# Redesigning a nanobody against a MarR family regulator

The target was a MarR family winged helix-turn-helix transcriptional regulator from an unclassified Arthrobacter.

Target sequence: MPTPEEIALPVSSGDLISALGRLQAAEQRLAAALLRYMRLNQSDMRALNYLIECGNQGLVATPGAIAAHLHISTASTTKLLDRLQRAGHITRQAHPSDRRALAIAITPETHQAALRSVSSQQARRCRVAARLTPAERQAVMRFLDDMASEVEASESEPGGGET

Starting nanobody, numbered sequentially along the chain: QVQLVESGGRLVQTGGSLRLSCAASGDTFSTSVMGWFRQAPGKEREFVAAIVWREGITYYADSVAGRFTISRDNAKNTVALQMNSLKPEDTAIYYCAAGSLNLLVGFFQYWGQGTQVTVSS

Predicted structure:
């Protein structure tokens, strides 16, 4: 009979947490590759995502709101917006309610590129998920839902509100 | 939670047209993109078309570009897929999807149960 050391141990809860870490690292590498492909840095990406979210909510994005969201200076914001406009990612428009202010919007071309990217990635992820049995998908879904709930609870108590 | 319900799938002849509809309910504020995917028998699910809800920006798979049109009705929280010049290859279960658009983490989070489209030769 094999010794305990020769018997492969079942997948532990620690193995699952390590697997999440590997997935997160892979997603970070993909994000970095997308940034290089689009010739964007991290602040550029954060600004574009903020603008997408503002558009989703019907909010007008100003340079000041962008600076505040990114926690960067007004000078850095101006350089960032200049770079994004030169690359065709944003436009500057007159603010609808304060003509001395600017409204910043994502260009249709950048919207479409983002839509193409997320749609393509989703199709590939669907193919991976289809390899699981129905029972396996139910177990994975329960685990992921529980982890999402835990993360959401932590957002409400960011200082580590342990009870 | 967002609930998505597809309708309009049926049997049509090659060359015909069909309009699918997807009604969204629940907390739709969290979704910024809606779209359609399809799955033919024995094949993997594939992307068909998507629309950015507020801006109306669209994107289509090459296989349907020029034949299918995605549109939205903000007042009814619905998205539609107008399918023209249908081919037998378009036979599939069509799924409505909704989610968020983000350059790093955007994805289709919510899915409907699907509606069957069958194109006879």
């Amino acid at each position: 009979m094999p010794t305990p050391e020769e018997i492969a141990l079942p997948v532990s809860s620690g193995d699952l947490i390590s697997a999440l870490g590997r997935l997160q690292a892979a997603e970070q590498r993909l994000a970095a590759a997308l940034l290089r492909y689009m010739r964007l840095n991290q602040s550029d990406m954060r600004a574009l995502n903020y603008l997408i979210e503002c558009g989703n909510q019907g909010l007008v994005a100003t340079p000041g709101a962008i600076a505040a969201h990114l926690h960067i200076s007004t000078a850095s914001t101006t350089k960032l917006l200049d770079r994004l406009q030169r690359a065709g990612h944003i436009t500057r428009q007159a603010h609808p309610s304060d003509r001395r202010a600017l409204a910043i919007a994502i260009t249709p071309e950048t919207h479409q590129a983002a839509l193409r990217s997320v749609s393509s990635q989703q199709a590939r992820r669907c193919r991976v998920a289809a390899r699981l049995t129905p029972a396996e998908r139910q177990a994975v879904m329960r685990f992921l839902d529980d982890m999402a709930s835990e993360v959401e609870a932590s957002e409400s108590e960011p200082g580590g509100g342990e009870t | 939670q967002v609930q998505l319900v597809e309708s309009g799938g049926r049997l049509v002849q090659t060359g015909g047209s069909l309009r699918l509809s997807c009604a969204a309910s629940g907390d739709t504020f969290s979704t910024s993109v809606m779209g359609w995917f399809r799955q033919a028998p024995g094949k993997e699910r594939e992307f068909v078309a998507a629309i950015v809800w507020r801006e109306g920006i669209t994107y289509y798979a090459d296989s349907v570009a020029g034949r299918f049109t995605i549109s939205r009705d903000n007042a009814k929280n619905t998205v539609a897929l107008q399918m023209n010049s249908l081919k037998p290859e378009d036979t599939a279960i069509y799924y409505c999807a909704a989610g968020s658009l983000n350059l790093l983490v955007g994805f289709f989070q919510y899915w409907g149960q699907g509606t069957q489209v069958t194109v006879s030769s």

All structures, and all gains, losses and ties in binding, were computed rather than measured.

## Round 1: A50P and L101R

The variant with A50P in CDR2 and L101R in CDR3 was predicted to associate less readily than the starting design, which remained the baseline. Proline kept alanine's contact with target L115. Binder L101 had rested against target I52, A114, L115 and V118, but arginine retained only V118. A charge probably suited this nonpolar patch poorly, although the proline may have contributed.

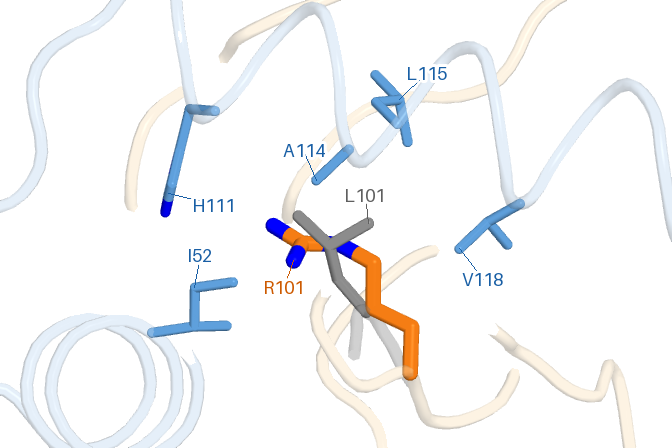
L101R near target I52, A114, L115 and V118, with the old side chain gray, the new one orange and target residues blue. Each close-up shows one of several predicted models, with close polar atoms joined by dashes; only those that persist from model to model count as bonds in the text.

## Round 2: W53R and I57T

The binder bearing W53R and I57T in CDR2 was predicted to stick better and became the baseline. Tryptophan had made no steady contact, whereas arginine hydrogen-bonded to target N56. Threonine gave up isoleucine's contact with target P108 but kept H111 and Q112. Both changes set polar side chains beside polar partners, a plausible source of the gain.

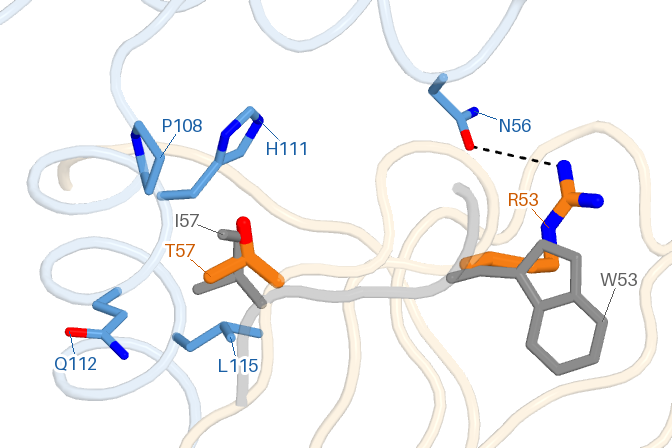
W53R and I57T with target N56, P108, H111 and Q112.

## Round 3: T57N, L103F, F107L and F108Y

Applied together, T57N in CDR2 and L103F, F107L and F108Y in CDR3 disfavored predicted binding and were dropped. Binder F103 reached more of the target, including M45, T110 and A114, and Y108 added a hydrogen bond to target S119. However, position 57 lost target Q112, and L107 only grazed target R125, where phenylalanine had rested. These losses may have outweighed the additions.

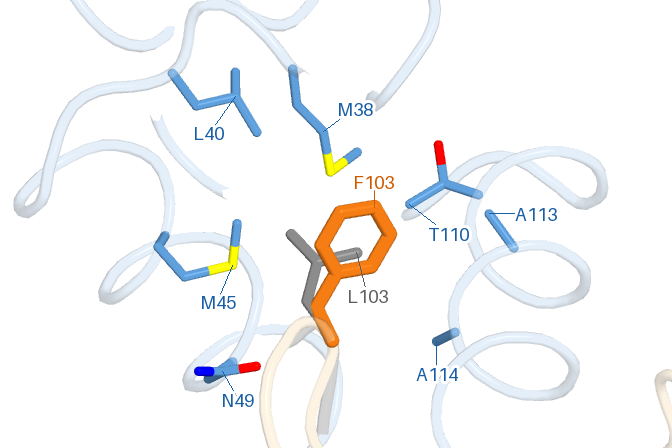
L103F among target M38, M45, N49, T110 and A114.

## Round 4: F29S, V52M, E55P and L103F

The computed outcome of F29S, V52M, E55P and L103F was an improvement, and all four entered the baseline. In CDR1, S29 exchanged a contact with target Q57 for a backbone hydrogen bond to N56. In CDR2, M52 and P55 kept their predecessors' partners.

Binder L103 had touched target M38 and L48 and bonded through its backbone to N49. Phenylalanine instead lay among target L40, M45, L48, I52, T110 and A114. The ring plausibly filled this largely hydrophobic pocket better, but it had also appeared in the losing round 3 and could not take sole credit.

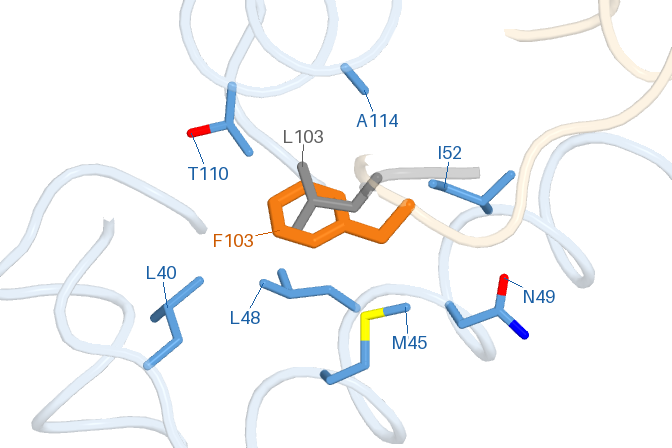
L103F among target L40, M45, L48, I52, T110 and A114.

## Round 5: T57S

The T57S variant was predicted to associate about as readily as the baseline, so threonine stayed. Serine preserved the contact and hydrogen bond with target H111, although neighboring binder T58 lost its backbone bond to target Q112. Threonine's methyl group appeared to matter little.

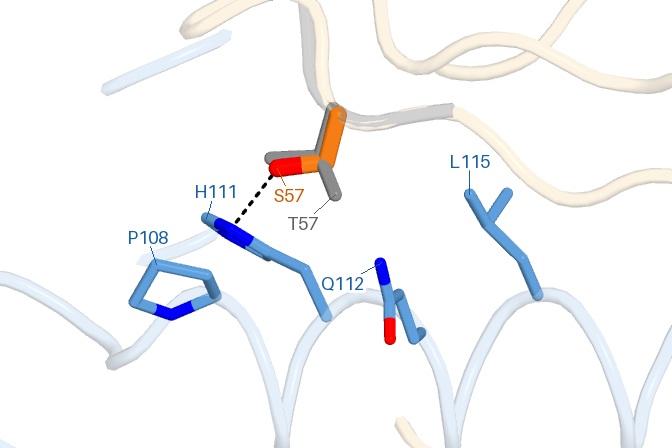
T57S beside target H111 and Q112.

## Round 6: F103L, L104F, V105I and F108G

With F103L, L104F, V105I and F108G in CDR3, the binder was predicted to stick far worse, and the set was discarded. Leucine at 103 lost target L40, L48, I52 and T110. Position 104 shifted from target L34, M38 and S117 to A31 and M45, giving up backbone bonds to S117 and Q121. Binder I105 traded target A31 for a backbone bond to R125. Glycine at 108 scarcely reached the target, where phenylalanine had covered V118 and Q122. Removing the rings at 103 and 108 probably loosened the loop, though no change was isolated.

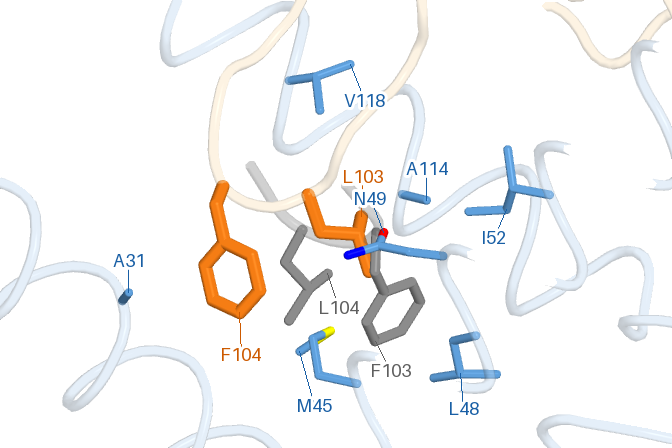
F103L and L104F near target A31, M45, L48, I52 and A114.

## Round 7: S30Q, R54Y, Y59W and V105L

Spread across all three CDRs, S30Q, R54Y, Y59W and V105L disfavored modelled binding and were not kept. Binder Q30 found no steady partner, W59 kept target L115 and R116, and L105 added target L30 and L34. Meanwhile, hydrogen bonds to target N56 disappeared from binder positions 29, 53 and 54. The extra nonpolar contact apparently did not compensate.

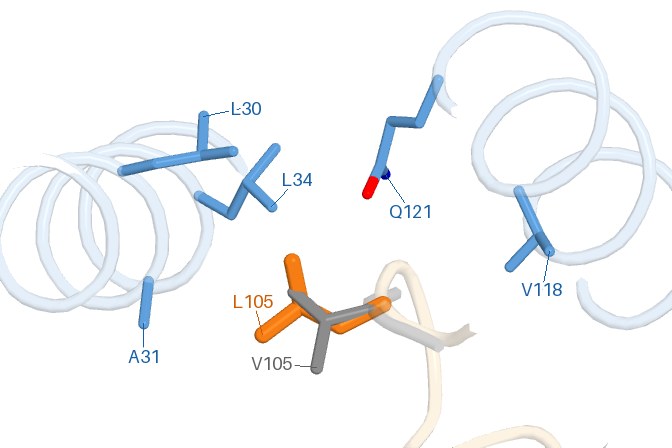
V105L beside target L30, A31 and L34.

## Round 8: L101V, L104N, V105M and F107E

The predicted result of L101V, L104N, V105M and F107E in CDR3 was a loss, leaving the baseline unchanged. Binder V101 added target A114, but N104 abandoned target L34, M38, S117 and Q121 for a hydrogen bond to N49. Binder M105 left target A31, and E107 only brushed target R125 despite their opposite charges. Making a hydrophobic loop more polar was one likely cost.

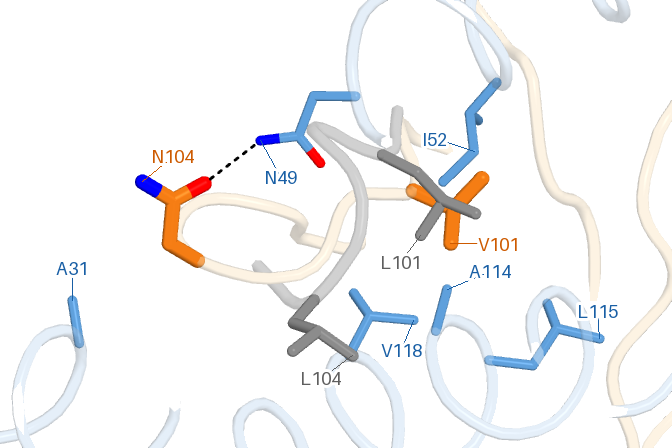
L104N and L101V near target N49, A114 and V118, with the old binder laid onto the new pose.

## Round 9: Y59F

The CDR2 variant Y59F was expected to associate about as readily as the baseline and was not adopted. Both rings lay against target L115 and R116, suggesting that the hydroxyl was dispensable.

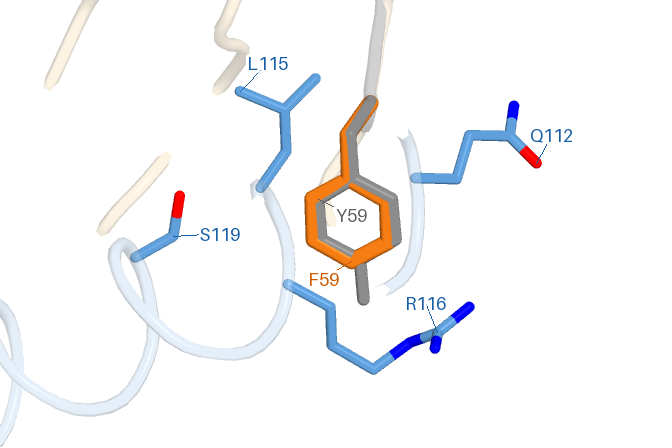
Y59F beside target L115 and R116.

## Round 10: P55Q and V105L

The binder bearing P55Q and V105L was predicted to stick worse than the baseline and was set aside. Glutamine kept target H111 and hydrogen-bonded to N56, but binder S29 and R53 lost their own bonds to that residue. Leucine at 105 only skimmed target A31, which valine had contacted. Either disturbed hydrogen bonding or awkward bulk could have been responsible.

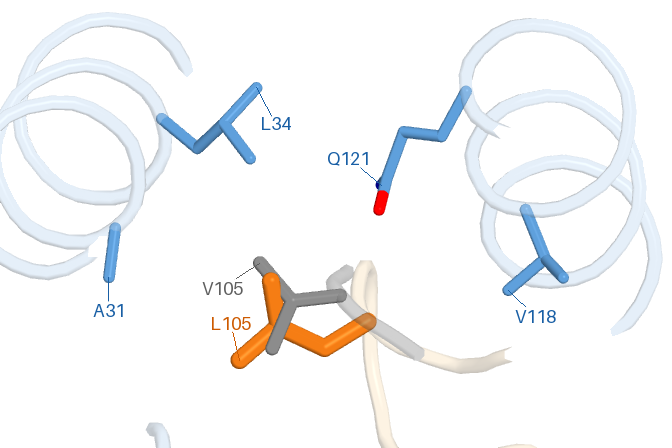
V105L near target A31, L34, V118 and Q121.

## Round 11: R54N, P55E, N102L and V105G

Together, R54N, P55E, N102L and V105G were roughly neutral for predicted binding, so the baseline stood. Binder N54 lost target G55 and G58 but preserved the bond to the N56 backbone, and E55 still met target H111. Binder L102 touched target N49 without asparagine's hydrogen bond, while G105 lost target A31. Elsewhere, binder L101 gained target A114 and L115, so gains and losses may have cancelled.

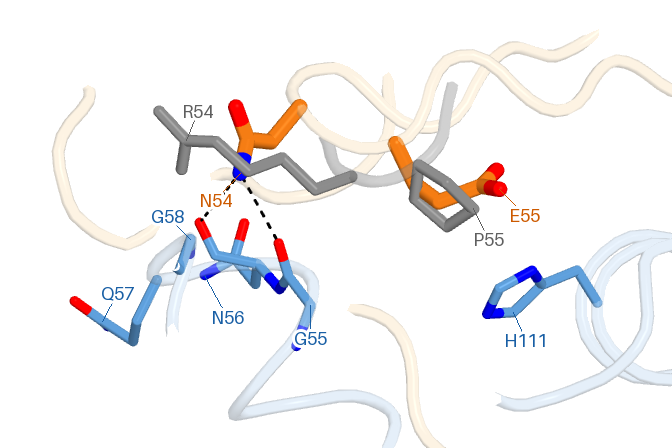
R54N and P55E with target G55, N56, G58 and H111.

## Round 12: F107A

The computed outcome of F107A in CDR3 was essentially no change, and phenylalanine stayed. Alanine contacted target V118 instead of R125, while binder F108 gained target S119 but lost its backbone bond to Q122. The ring at 107 thus seemed nonessential, which weakened its loss as an explanation for round 3.

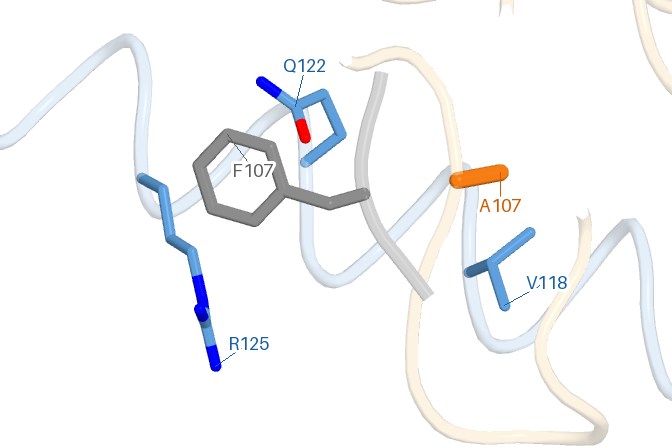
F107A near target V118, Q122 and R125.

## Round 13: Y59L

The Y59L variant was predicted to associate about as readily as the baseline, which was retained. Leucine met target L115 and R116 just as tyrosine had, implying that nonpolar bulk sufficed without an aromatic ring.

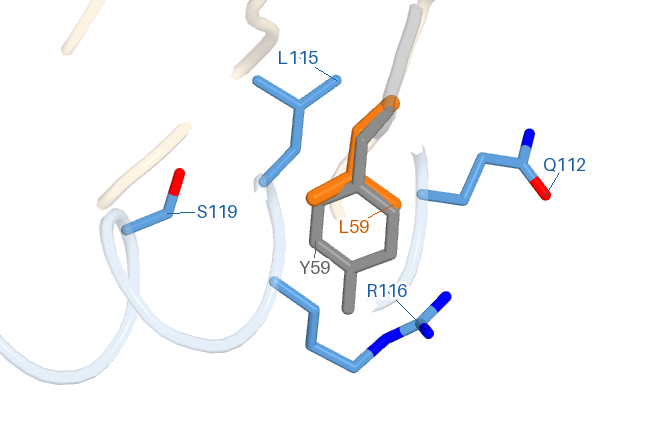
Y59L beside target L115 and R116.

## Round 14: A50L

The binder bearing A50L in CDR2 was predicted to stick about as well as the baseline and was not carried forward. Leucine settled against target L115, which alanine had hardly reached. Losses in CDR3, including binder F103's contact with target I52, may have offset this.

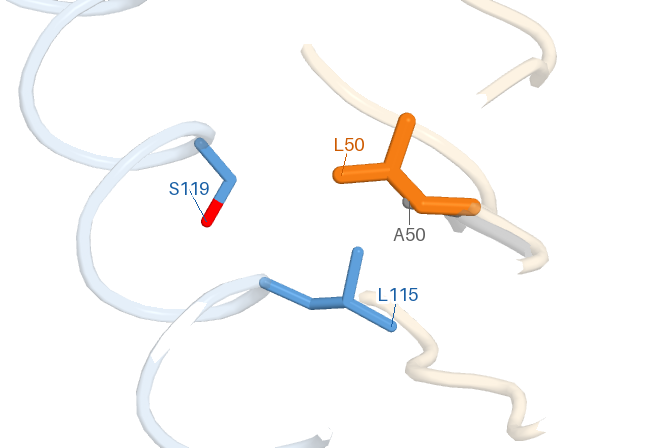
A50L beside target L115 and S119.

## Round 15: V105G

Applied alone, V105G in CDR3 favored predicted binding and was kept. Glycine gave up target A31 and made only glancing contacts. Binder T57, Y59 and L101 gained target L115, S119 and A114, respectively, while hydrogen bonds from binder R53 and N102 disappeared. These contacts did not clearly explain the gain. Glycine's small size and flexible backbone may have let the loop settle, a benefit perhaps masked by the other changes in round 11.

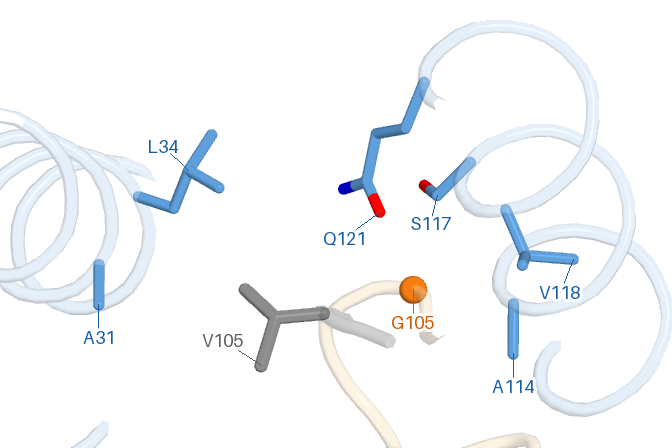
V105G near target A31, A114, S117, V118 and Q121.

## The resulting design

The best design carried F29S, V52M, W53R, E55P, I57T, L103F and V105G. It was predicted to bind far better than the start, with a confidently modelled interface.

Final sequence: QVQLVESGGRLVQTGGSLRLSCAASGDTSSTSVMGWFRQAPGKEREFVAAIMRRPGTTYYADSVAGRFTISRDNAKNTVALQMNSLKPEDTAIYYCAAGSLNFLGGFFQYWGQGTQVTVSS

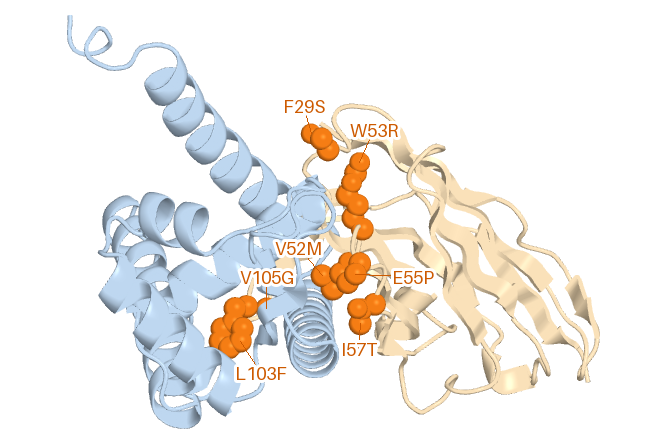
The final complex, with the target pale blue, the binder pale orange and side chains that differ from the start as orange spheres.

## What this target wants from a binder

The predictions favored a hydrophobic CDR3 against the target's helices. Binder L101 covered target A114, L115 and V118, and F103 sat among target M38, L40 and L48. Binder L104 met target A31, L34 and M45, and F108 lay over target V118 and Q122. Glycine was preferred at 105, the only gain traced to a single change.

Around this core, the models favored hydrogen bonds to target N56 from binder positions 29 and 54, a small hydroxyl-bearing residue at 57 beside target H111, and an aromatic residue or leucine at 59. Framework contacts, including binder E44's salt bridge to target R127, were present at both start and finish, but those residues were never varied.

Positions 50 and 107 tolerated the single changes tried. The predictions disfavored combinations that put charge at 101, polarity at 104, extra bulk at 105 or glycine at 108, or that stripped several hydrogen bonds from target N56.